# An antibody Fv against a hydrogenase maturation protease

The target was a hydrogenase maturation protease from Halobacteroidaceae.

Target sequence: MSYRLAVIGLGDIRKQDKGVAIYLIEKLKVMFSEKLDISFINGGADGEDLFETLQSIQAEKVVILDTMRELIQPGELDYLIIKPTESKSLKELLMVTIGIFSDSWGKKLSTALSDKFYDILNKISNIIKDLLN

Starting Fv: VH: QITLKESGPTLVKPTQTLTLTCTFSGFLPSIPVLNGSWIRQPPGKALEWLASILNNDYKYNNPSLKSRLTVTKDTSKNQVVLTMTNMDPVDTATYYCARLFVGRYIRGLLTIWGQGTLVTVSS VL: DIQMTQSPSSLSTSVGDRVTITCRASQDISKYLAWYQQKPGKAPKLLIYAASNLQSGVASRFSGSGSGTDFTFTISSLQPEDVATYFCQQGYSYSLTFGQGTKLEIK

In silico complex, binder last:
Amino acid sequence: MSYRLAVIGLGDIRKQDKGVAIYLIEKLKVMFSEKLDISFINGGADGEDLFETLQSIQAEKVVILDTMRELIQPGELDYLIIKPTESKSLKELLMVTIGIFSDSWGKKLSTALSDKFYDILNKISNIIKDLLN
Amino acid sequence: QITLKESGPTLVKPTQTLTLTCTFSGFLPSIPVLNGSWIRQPPGKALEWLASILNNDYKYNNPSLKSRLTVTKDTSKNQVVLTMTNMDPVDTATYYCARLFVGRYIRGLLTIWGQGTLVTVSS
Amino acid sequence: DIQMTQSPSSLSTSVGDRVTITCRASQDISKYLAWYQQKPGKAPKLLIYAASNLQSGVASRFSGSGSGTDFTFTISSLQPEDVATYFCQQGYSYSLTFGQGTKLEIK
């Protein structure tokens, strides 16, 4: 089975805001439940050998949602578009990095990031829609 | 696609302050990111990184020049601005702006460059 | 400050030849290394990011490898349009540094 788009969330729900991509994946899965050509994947905390793993992915496009506490305003996003040349199926990779407030132990988003959650969700939803066109 | 264009004077006299503007366009609608770097290249010489500014206003300056450099941004105009004081003929170079990407797997990557502008410092 | 030592500084070779350029970092930079091509009078163009990944629109004859301190850039079969200067760049620290460049010419 090959998907038009796979959305991979990287994070750790035990470390407050480092879980935001996982929470986003769960909401996006519901929002796009009618789209059978999109896969939403919990990629876990480590993101092991990401680029080698992506060479085997069964999707034309991939979005990776990751987090970073430094160098990106918490609650804001940055992105990089990559077009792999040697993958059999993968034609485009979008790496989205979400700035976070806290990565302390805790099973909930910080209040500050929680207040921004739906703004972030809406931005990523729009990116997904743009990629499907 | 994101595109960058440098603008500013092409001739500056010694001791004057140079101000260069980098204008970003073509963002993804949901993510208007002004992470930028300034790099210069004297004629026939290597590239030299000058300064970077990130969307969170974190700023990094080349230590050898840092007292002379100021980098700022104007989000309303999608611009990153370099100011360099006390210009000297040795500062004659092509000045580039470039889009800086940061992330967990790819730190300081200059993904897209402007065309560059030659700045000549002469009496 | 992370120094990037690039070798050779210039290279003159024939169409179809394999070209190898090396870049050594003064400390471990993991895979945070990029390669750029600069043709005369033009801005640099990103070819390779994260040591080994080709940027969009880059021909498959270009490749990169390495991690830590030692990195290699290869053109498998040199073409006339590859005449340029090539630079490596570390992004590990946010004080970016470039190699001195390798000027590539055709005999």
């Amino acid at each position: 089975m090959s998907y038009r788009l796979a959305v991979i969330g990287l994070g750790d729900i035990r470390k407050q805001d480092k879980g935001v991509a996982i929470y986003l994946i769960e909401k996006l899965k519901v929002m796009f439940s009618e789209k059978l050509d999109i896969s939403f994947i919990n990629g876990g905390a480590d993101g092991e050998d990401l680029f080698e793993t992506l060479q085997s992915i069964q999707a034309e496009k991939v979005v990776i949602l990751d987090t970073m506490r430094e160098l990106i305003q918490p609650g804001e996003l940055d992105y990089l578009i990559i077009k792999p040349t040697e993958s059999k199926s993968l034609k485009e990779l979008l790496m989205v990095t979400i700035g976070i407030f806290s990565d302390s132990w805790g099973k909930k988003l910080s209040t500050a990031l929680s207040d921004k959650f739906y703004d972030i969700l809406n931005k990523i939803s729009n990116i997904i829609k743009d990629l499907l066109n | 696609q994101i595109t960058l264009k440098e603008s500013g004077p092409t001739l500056v006299k010694p001791t004057q302050t140079l101000t260069l503007t980098c204008t970003f366009s073509g963002f993804l609608p949901s993510i208007p990111v002004l992470n930028g770097s300034w790099i210069r290249q004297p004629p026939g010489k290597a590239l030299e990184w000058l300064a970077s500014i990130l969307n969170n206003d974190y700023k990094y300056n080349n230590p050898s020049l840092k007292s002379r450099l100021t980098v700022t941004k104007d989000t309303s105009k999608n611009q990153v601005v370099l100011t360099m004081t006390n210009m000297d003929p040795v500062d004659t170079a092509t000045y580039y702006c470039a889009r800086l990407f940061v992330g967990r797997y790819i730190r300081g990557l200059l993904t897209i460059w402007g065309q560059g502008t030659l700045v000549t410092v002469s009496s | 400050d992370i120094q990037m030592t690039q070798s050779p500084s210039s290279l003159s070779t024939s169409v179809g030849d394999r070209v190898t350029i090396t870049c050594r970092a003064s400390q471990d930079i993991s895979k945070y290394l990029a390669w750029y091509q600069q043709k005369p009078g033009k801005a640099p163009k990103l070819l390779i990011y994260a040591a080994s990944n080709l940027q969009s629109g880059v021909a498959s004859r270009f490749s990169g490898s390495g991690s830590g301190t030692d990195f290699t850039f290869t053109i498998s079969s040199l073409q006339p349009e590859d005449v340029a200067t090539y630079f490596c760049q570390q992004g590990y620290s946010y004080s970016l540094t470039f190699g001195q460049g390798t000027k590539l010419e055709i005999k």

All structures and binding effects described here were predicted by computation, and none was measured.

## The CDR-H3 loop

The first candidate, H:Gly103→Arg in CDR-H3, was predicted to bind more weakly than the starting design. (H: and L: mark the Fv's heavy and light chains, each numbered sequentially; target residues have no prefix.) The glycine had only grazed Met68 and Thr97, and the arginine variant could not be placed reliably. A long, charged side chain may have been hard to accommodate there.

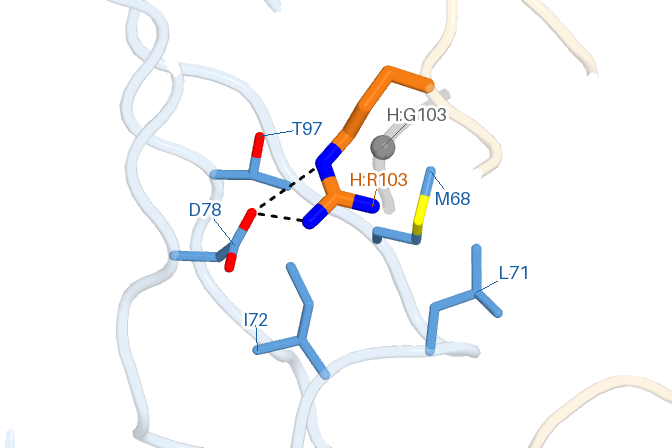
H:Gly103→Arg near Met68, Asp78 and Thr97, with the old residue in gray, the new one in orange and target residues in blue. Each close-up shows one of several predicted models, with close polar atoms joined by dashes; the discussion ignores those that don't recur across predictions.

Combining H:Arg104→Lys, H:Tyr105→Arg and H:Ile106→Tyr, further along the loop, also weakened predicted binding. In the starting design, H:Arg104 formed a salt bridge with Asp66, and H:Ile106 rested against Phe51. Between them, H:Tyr105 lay against Leu50 and Met95 and hydrogen-bonded to the backbone of Asp46 and Gly47. Bringing a charge toward that nonpolar surface was plausibly costly, but the variant's pose was uncertain and no single mutation could be blamed.

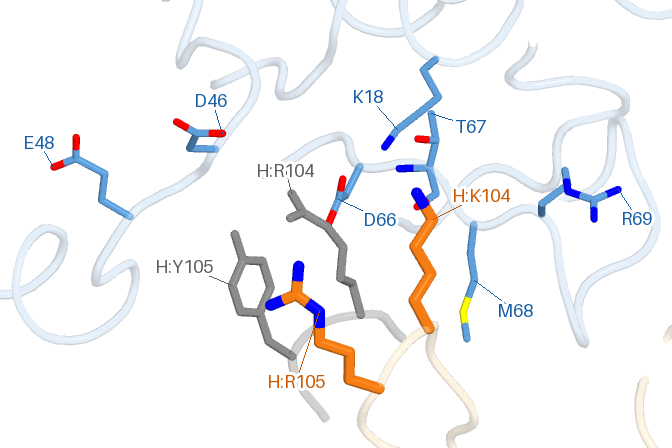
H:Tyr105→Arg and H:Arg104→Lys, overlaid on the earlier design's pose near Lys18, Asp46 and Asp66.

With H:Gly103→Met, the Fv was again predicted to bind more weakly. No dependable model showed what replaced the glycine's light touch on Met68 and Thr97. Since neutral methionine lost ground as arginine had, limited room or a need for glycine's backbone flexibility seemed a likelier explanation than charge alone.

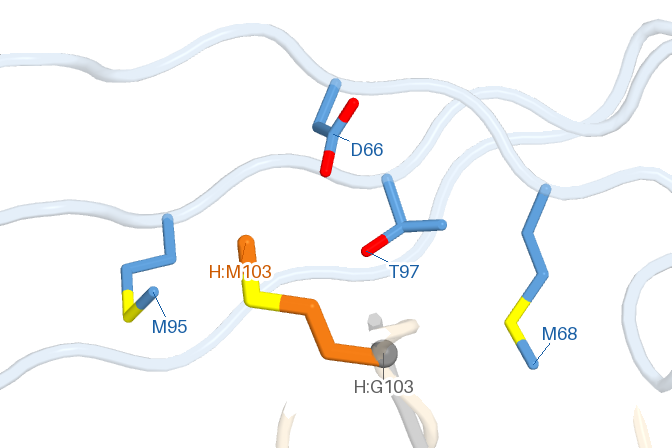
H:Gly103→Met with Asp66, Met68, Met95 and Thr97.

H:Ile106→Asp gave a candidate predicted to bind more weakly than the start. Isoleucine had offered a nonpolar surface to Phe51, on a target helix. The aspartate's position was unresolved, but a carboxylate there would probably give up water and gain little from the phenyl ring in return.

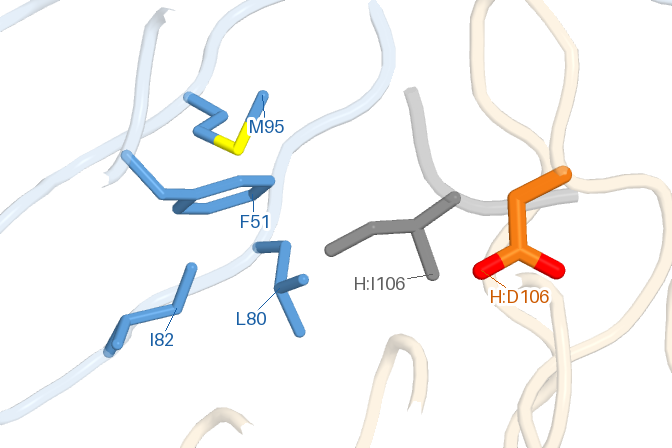
H:Ile106→Asp, overlaid on the earlier design's pose beside Phe51, Leu80, Ile82 and Met95.

Predicted binding also weakened with H:Phe101→Met, earlier in the same loop. The phenylalanine ring had lain across Asp78, Tyr79 and Leu80 on a target strand. Methionine kept the hydrophobic character but yielded no trustworthy pose, suggesting that the broad, rigid ring mattered.

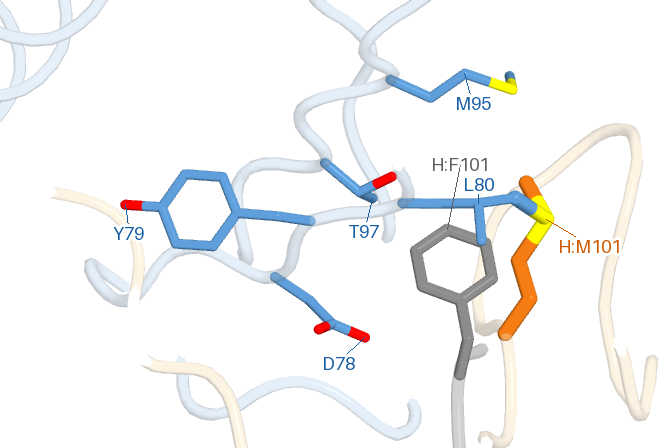
H:Phe101→Met beside Asp78, Tyr79 and Leu80.

A smaller replacement, H:Phe101→Val, was likewise predicted to bind more weakly. Its contacts could not be established, though valine was probably too short to cover the same stretch of strand. Neither aliphatic side chain had matched the ring, and the starting Fv remained the working design.

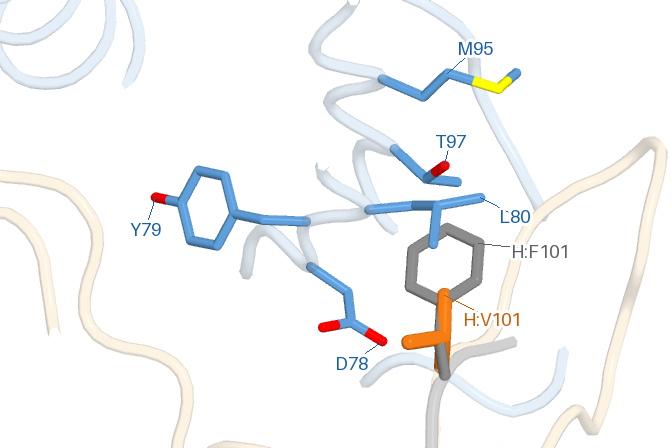
H:Phe101→Val with Asp78, Tyr79, Leu80, Met95 and Thr97.

## Around Leu71 and the Asp78 strand

In CDR-L3, L:Tyr94→Met was predicted to bind more tightly, and this candidate became the working design. Both side chains leaned on Leu71 in a target loop, so the contacts alone did not explain the gain. Flexible methionine may have fitted around the branched leucine more comfortably.

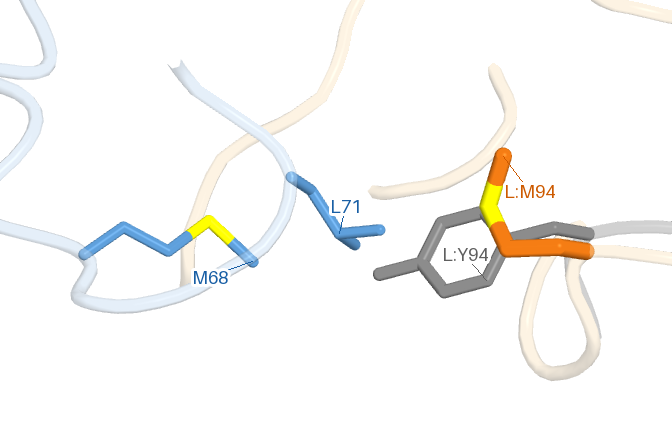
L:Tyr94→Met next to Met68 and Leu71.

The next candidate added H:Val33→Gly and H:Asn35→Gly in CDR-H1 and L:Tyr49→Gln in the framework, and was predicted to bind far more weakly. In the working design, H:Val33 had touched Asp78, H:Asn35 had hydrogen-bonded to it, and L:Tyr49 had met Ile82. The glycines removed side chains that partnered the aspartate and may also have loosened the loop. With the mutations made together and no reliable pose, their shares of the loss remained unknown.

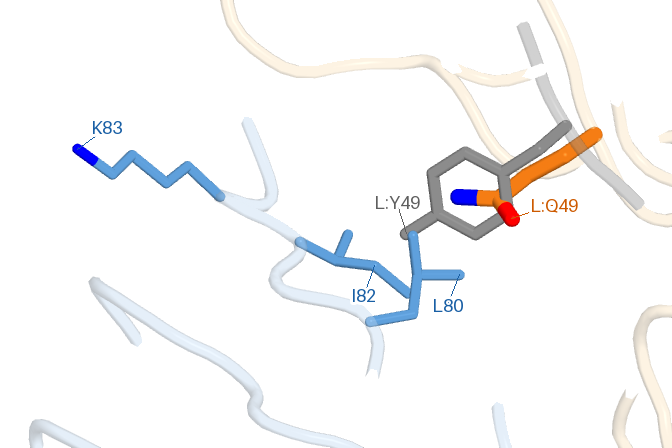
L:Tyr49→Gln near Leu80, Ile82 and Lys83.

H:Leu28→Gly in CDR-H1, H:Asn56→Tyr in CDR-H2 and H:Phe101→Ile in CDR-H3 together made predicted binding much weaker. H:Leu28 had held Tyr79 through packing and a backbone hydrogen bond, H:Asn56 had touched Gln73, and H:Phe101 had covered Asp78 through Leu80. The new arrangement was uncertain. Losing the phenylalanine probably contributed, given its earlier replacements, but the other mutations could have added to the cost.

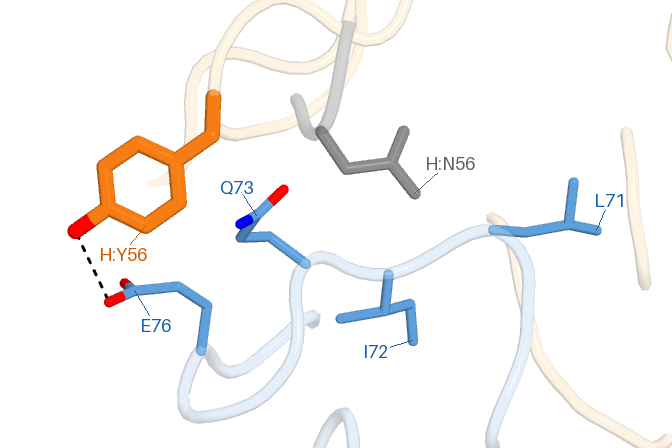
H:Asn56→Tyr with Leu71, Ile72, Gln73 and Glu76.

## CDR-L2 and the rim of the interface

After the single mutation L:Gln55→Phe in CDR-L2, the Fv was predicted to bind far more tightly. Glutamine had scarcely reached Ile81, whereas phenylalanine settled against Leu80 and Ile82. Alternate side chains of a strand point the same way, so these two likely formed a hydrophobic patch better suited to a ring than to a polar amide. Elsewhere, H:Tyr105 gained contact with Phe51, H:Ile106 reached Met95, and L:Ser60 made a backbone hydrogen bond to Glu86. The mutation was carried forward alongside L:Met94.

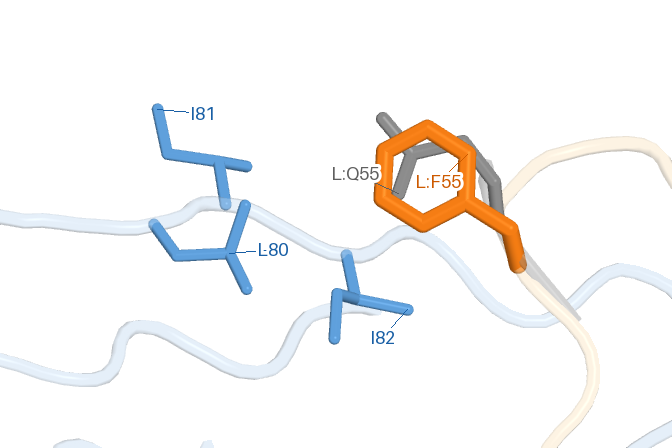
L:Gln55→Phe beside Leu80, Ile81 and Ile82.

On that background, H:Ile31→Gly in CDR-H1, H:Tyr105→Leu in CDR-H3 and L:Ser56→Trp in CDR-L2 produced a candidate predicted to bind far more weakly. H:Ile31 had nestled among Leu77, Tyr79 and Ile127, where glycine held no lasting contact. H:Leu105 touched Gly47, Leu50 and Met95, but lacked the tyrosine's hydrogen bond to the Gly47 backbone and its packing with Leu10 and Phe51. L:Trp56 lay against Ile82 and Pro84, giving up the serine's hydrogen bond to the Lys83 backbone.

Although H:Arg104 gained a hydrogen bond to the Asp46 backbone, those from H:Leu28 to Tyr79 and from L:Ser60 to Glu86 disappeared. The losses spanned both chains and could not be assigned to one mutation.

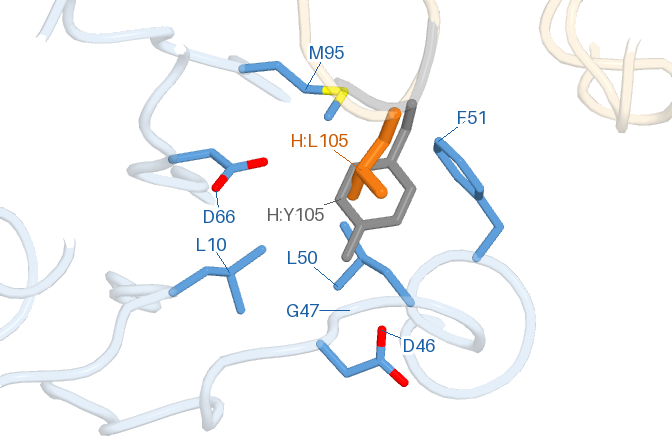
H:Tyr105→Leu among Leu10, Gly47, Leu50, Phe51 and Met95.

H:Tyr58→Lys in CDR-H2 left predicted binding about the same and was not kept. Neither side chain engaged the target consistently in this background, which probably explained why exchanging a ring for a charge mattered so little.

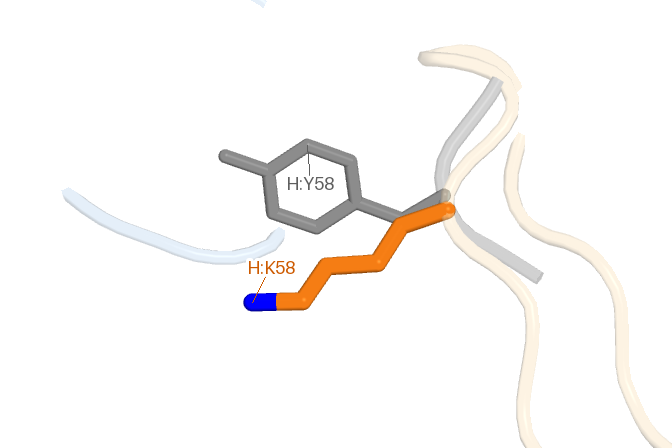
H:Tyr58→Lys, with no target residue close enough to be drawn.

## Around Asp66 and Met95

Back in CDR-H3, H:Arg104→Val was predicted to bind more weakly than the working design. Arginine had lain against Asp66 and formed a salt bridge with it, while valine touched Met68 instead. L:Met94 also lost Leu71, and new framework contacts, from L:Val58 to Thr85 and L:Ser60 to Glu86, evidently did not compensate. The simplest reading was that this acidic site favored a long, positively charged partner.

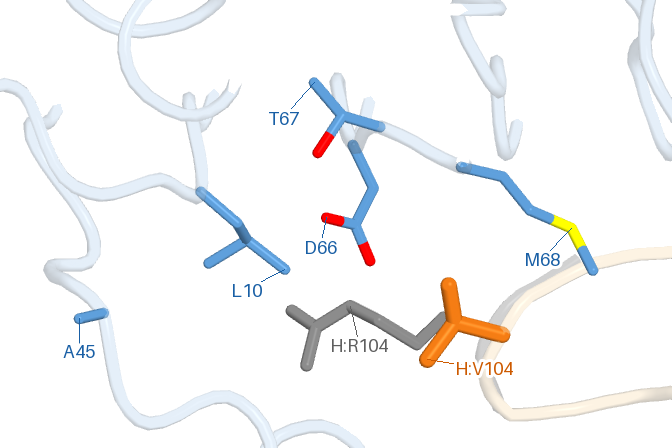
H:Arg104→Val near Asp66, Thr67 and Met68.

A candidate joining H:Ser30→Gly in CDR-H1 with H:Val102→Leu and H:Tyr105→Val in CDR-H3 was predicted to bind more tightly, and all three mutations entered the working design. H:Gly30 only brushed Lys123, against which the serine had rested. H:Leu102 kept the contact with Leu71 and added a backbone hydrogen bond to Thr97. H:Val105 gave up Leu10 and Gly47, retained Leu50 and Phe51, and gained Met95 and a backbone hydrogen bond to Asp66.

Beyond the mutated sites, H:Asn56 and H:Tyr58 engaged Glu70 and H:Phe101 reached Met95, while H:Ile31 lost its packing with Ile127 and H:Arg104 its packing with Asp66. The new backbone bonds suggested that CDR-H3 had seated itself better, although no mutation was tested alone.

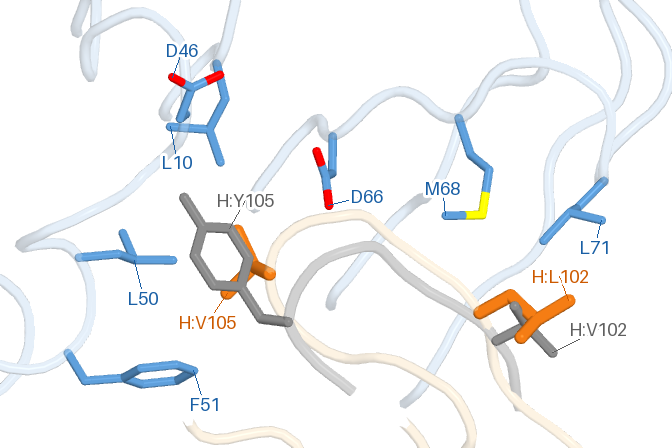
H:Tyr105→Val and H:Val102→Leu with Leu50, Phe51, Asp66 and Leu71.

## Beside Tyr79, Phe51 and Leu80

Predicted binding was essentially unchanged by H:Phe27→Met in CDR-H1. Either side chain only skimmed Tyr79, so there was apparently little to gain or lose. H:Asn56 slipped from Gln73 and H:Leu102 from Leu71 without evident cost, and the working design stayed as it was.

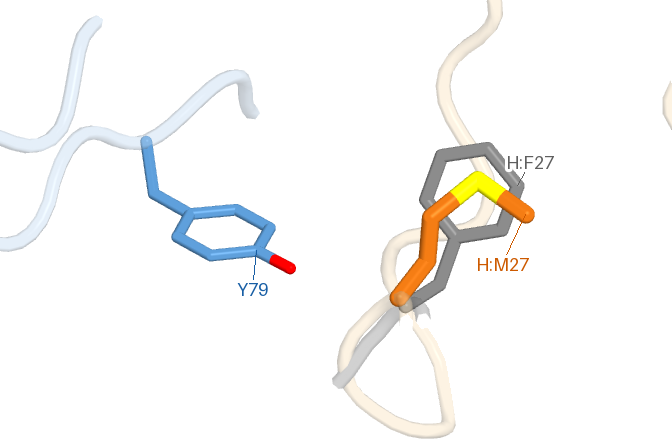
H:Phe27→Met beside Tyr79.

When H:Phe27→Met was combined with L:Ala50→Ile and L:Phe55→Trp in CDR-L2, the candidate was predicted to bind about as tightly as the working design. H:Met27 again grazed Tyr79, and H:Asn56 lost Gln73. L:Ile50 met Phe51 as alanine had, and L:Trp55 covered Leu80 and Ile82 as phenylalanine had. The larger side chains seemed to be tolerated without finding new partners, and they were not adopted.

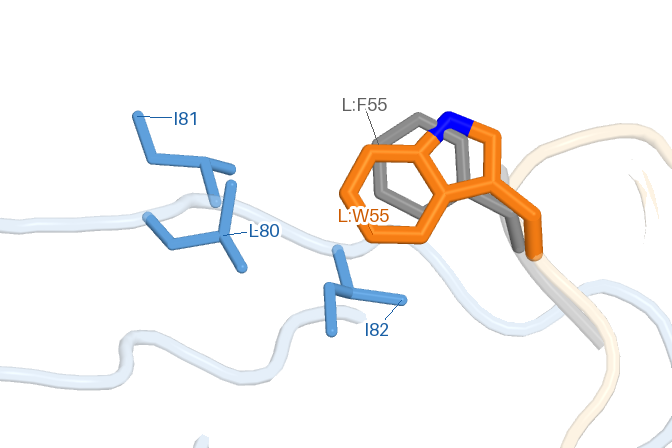
L:Phe55→Trp with Leu80, Ile81 and Ile82.

## The interface as a whole

The best design carried L:Tyr94→Met, L:Gln55→Phe, H:Ser30→Gly, H:Val102→Leu and H:Tyr105→Val. It was predicted to bind far more tightly than the start, and its interface was modelled with confidence.

Final Fv: VH: QITLKESGPTLVKPTQTLTLTCTFSGFLPGIPVLNGSWIRQPPGKALEWLASILNNDYKYNNPSLKSRLTVTKDTSKNQVVLTMTNMDPVDTATYYCARLFLGRVIRGLLTIWGQGTLVTVSS VL: DIQMTQSPSSLSTSVGDRVTITCRASQDISKYLAWYQQKPGKAPKLLIYAASNLFSGVASRFSGSGSGTDFTFTISSLQPEDVATYFCQQGYSMSLTFGQGTKLEIK

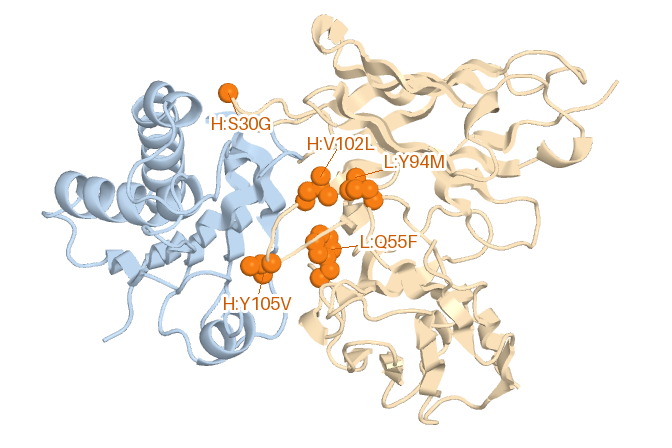
The whole final complex, with the target in pale blue, the Fv in pale orange and the side chains that differ from the start as orange spheres.

The predictions favored hydrophobic cover along the target strand from Leu77 to Ile82. The clearest preferences were for aromatic rings at H:Phe101 and L:Phe55, with H:Leu28, H:Ile31 and L:Tyr49 packing alongside. Nonpolar H:Val105 and H:Ile106 met Phe51 and Met95, while H:Leu102 and L:Met94 met Leu71. Support for the valine and leucine in CDR-H3 came only from a combined change.

The favored design also paired the target's aspartates with arginines. H:Arg104 formed salt bridges with Asp46 and Asp66 and hydrogen-bonded to nearby backbone, despite lying close to positively charged Lys18. H:Arg99, which was never varied, paired with Asp78, helped by a hydrogen bond from H:Asn35.

The predictions argued against long side chains in place of H:Gly103, a negative charge in place of H:Ile106, and aliphatic replacements for H:Phe101 or H:Arg104. Every combination that cut strand-facing CDR-H1 residues back to glycine fared much worse, so those side chains appeared best retained.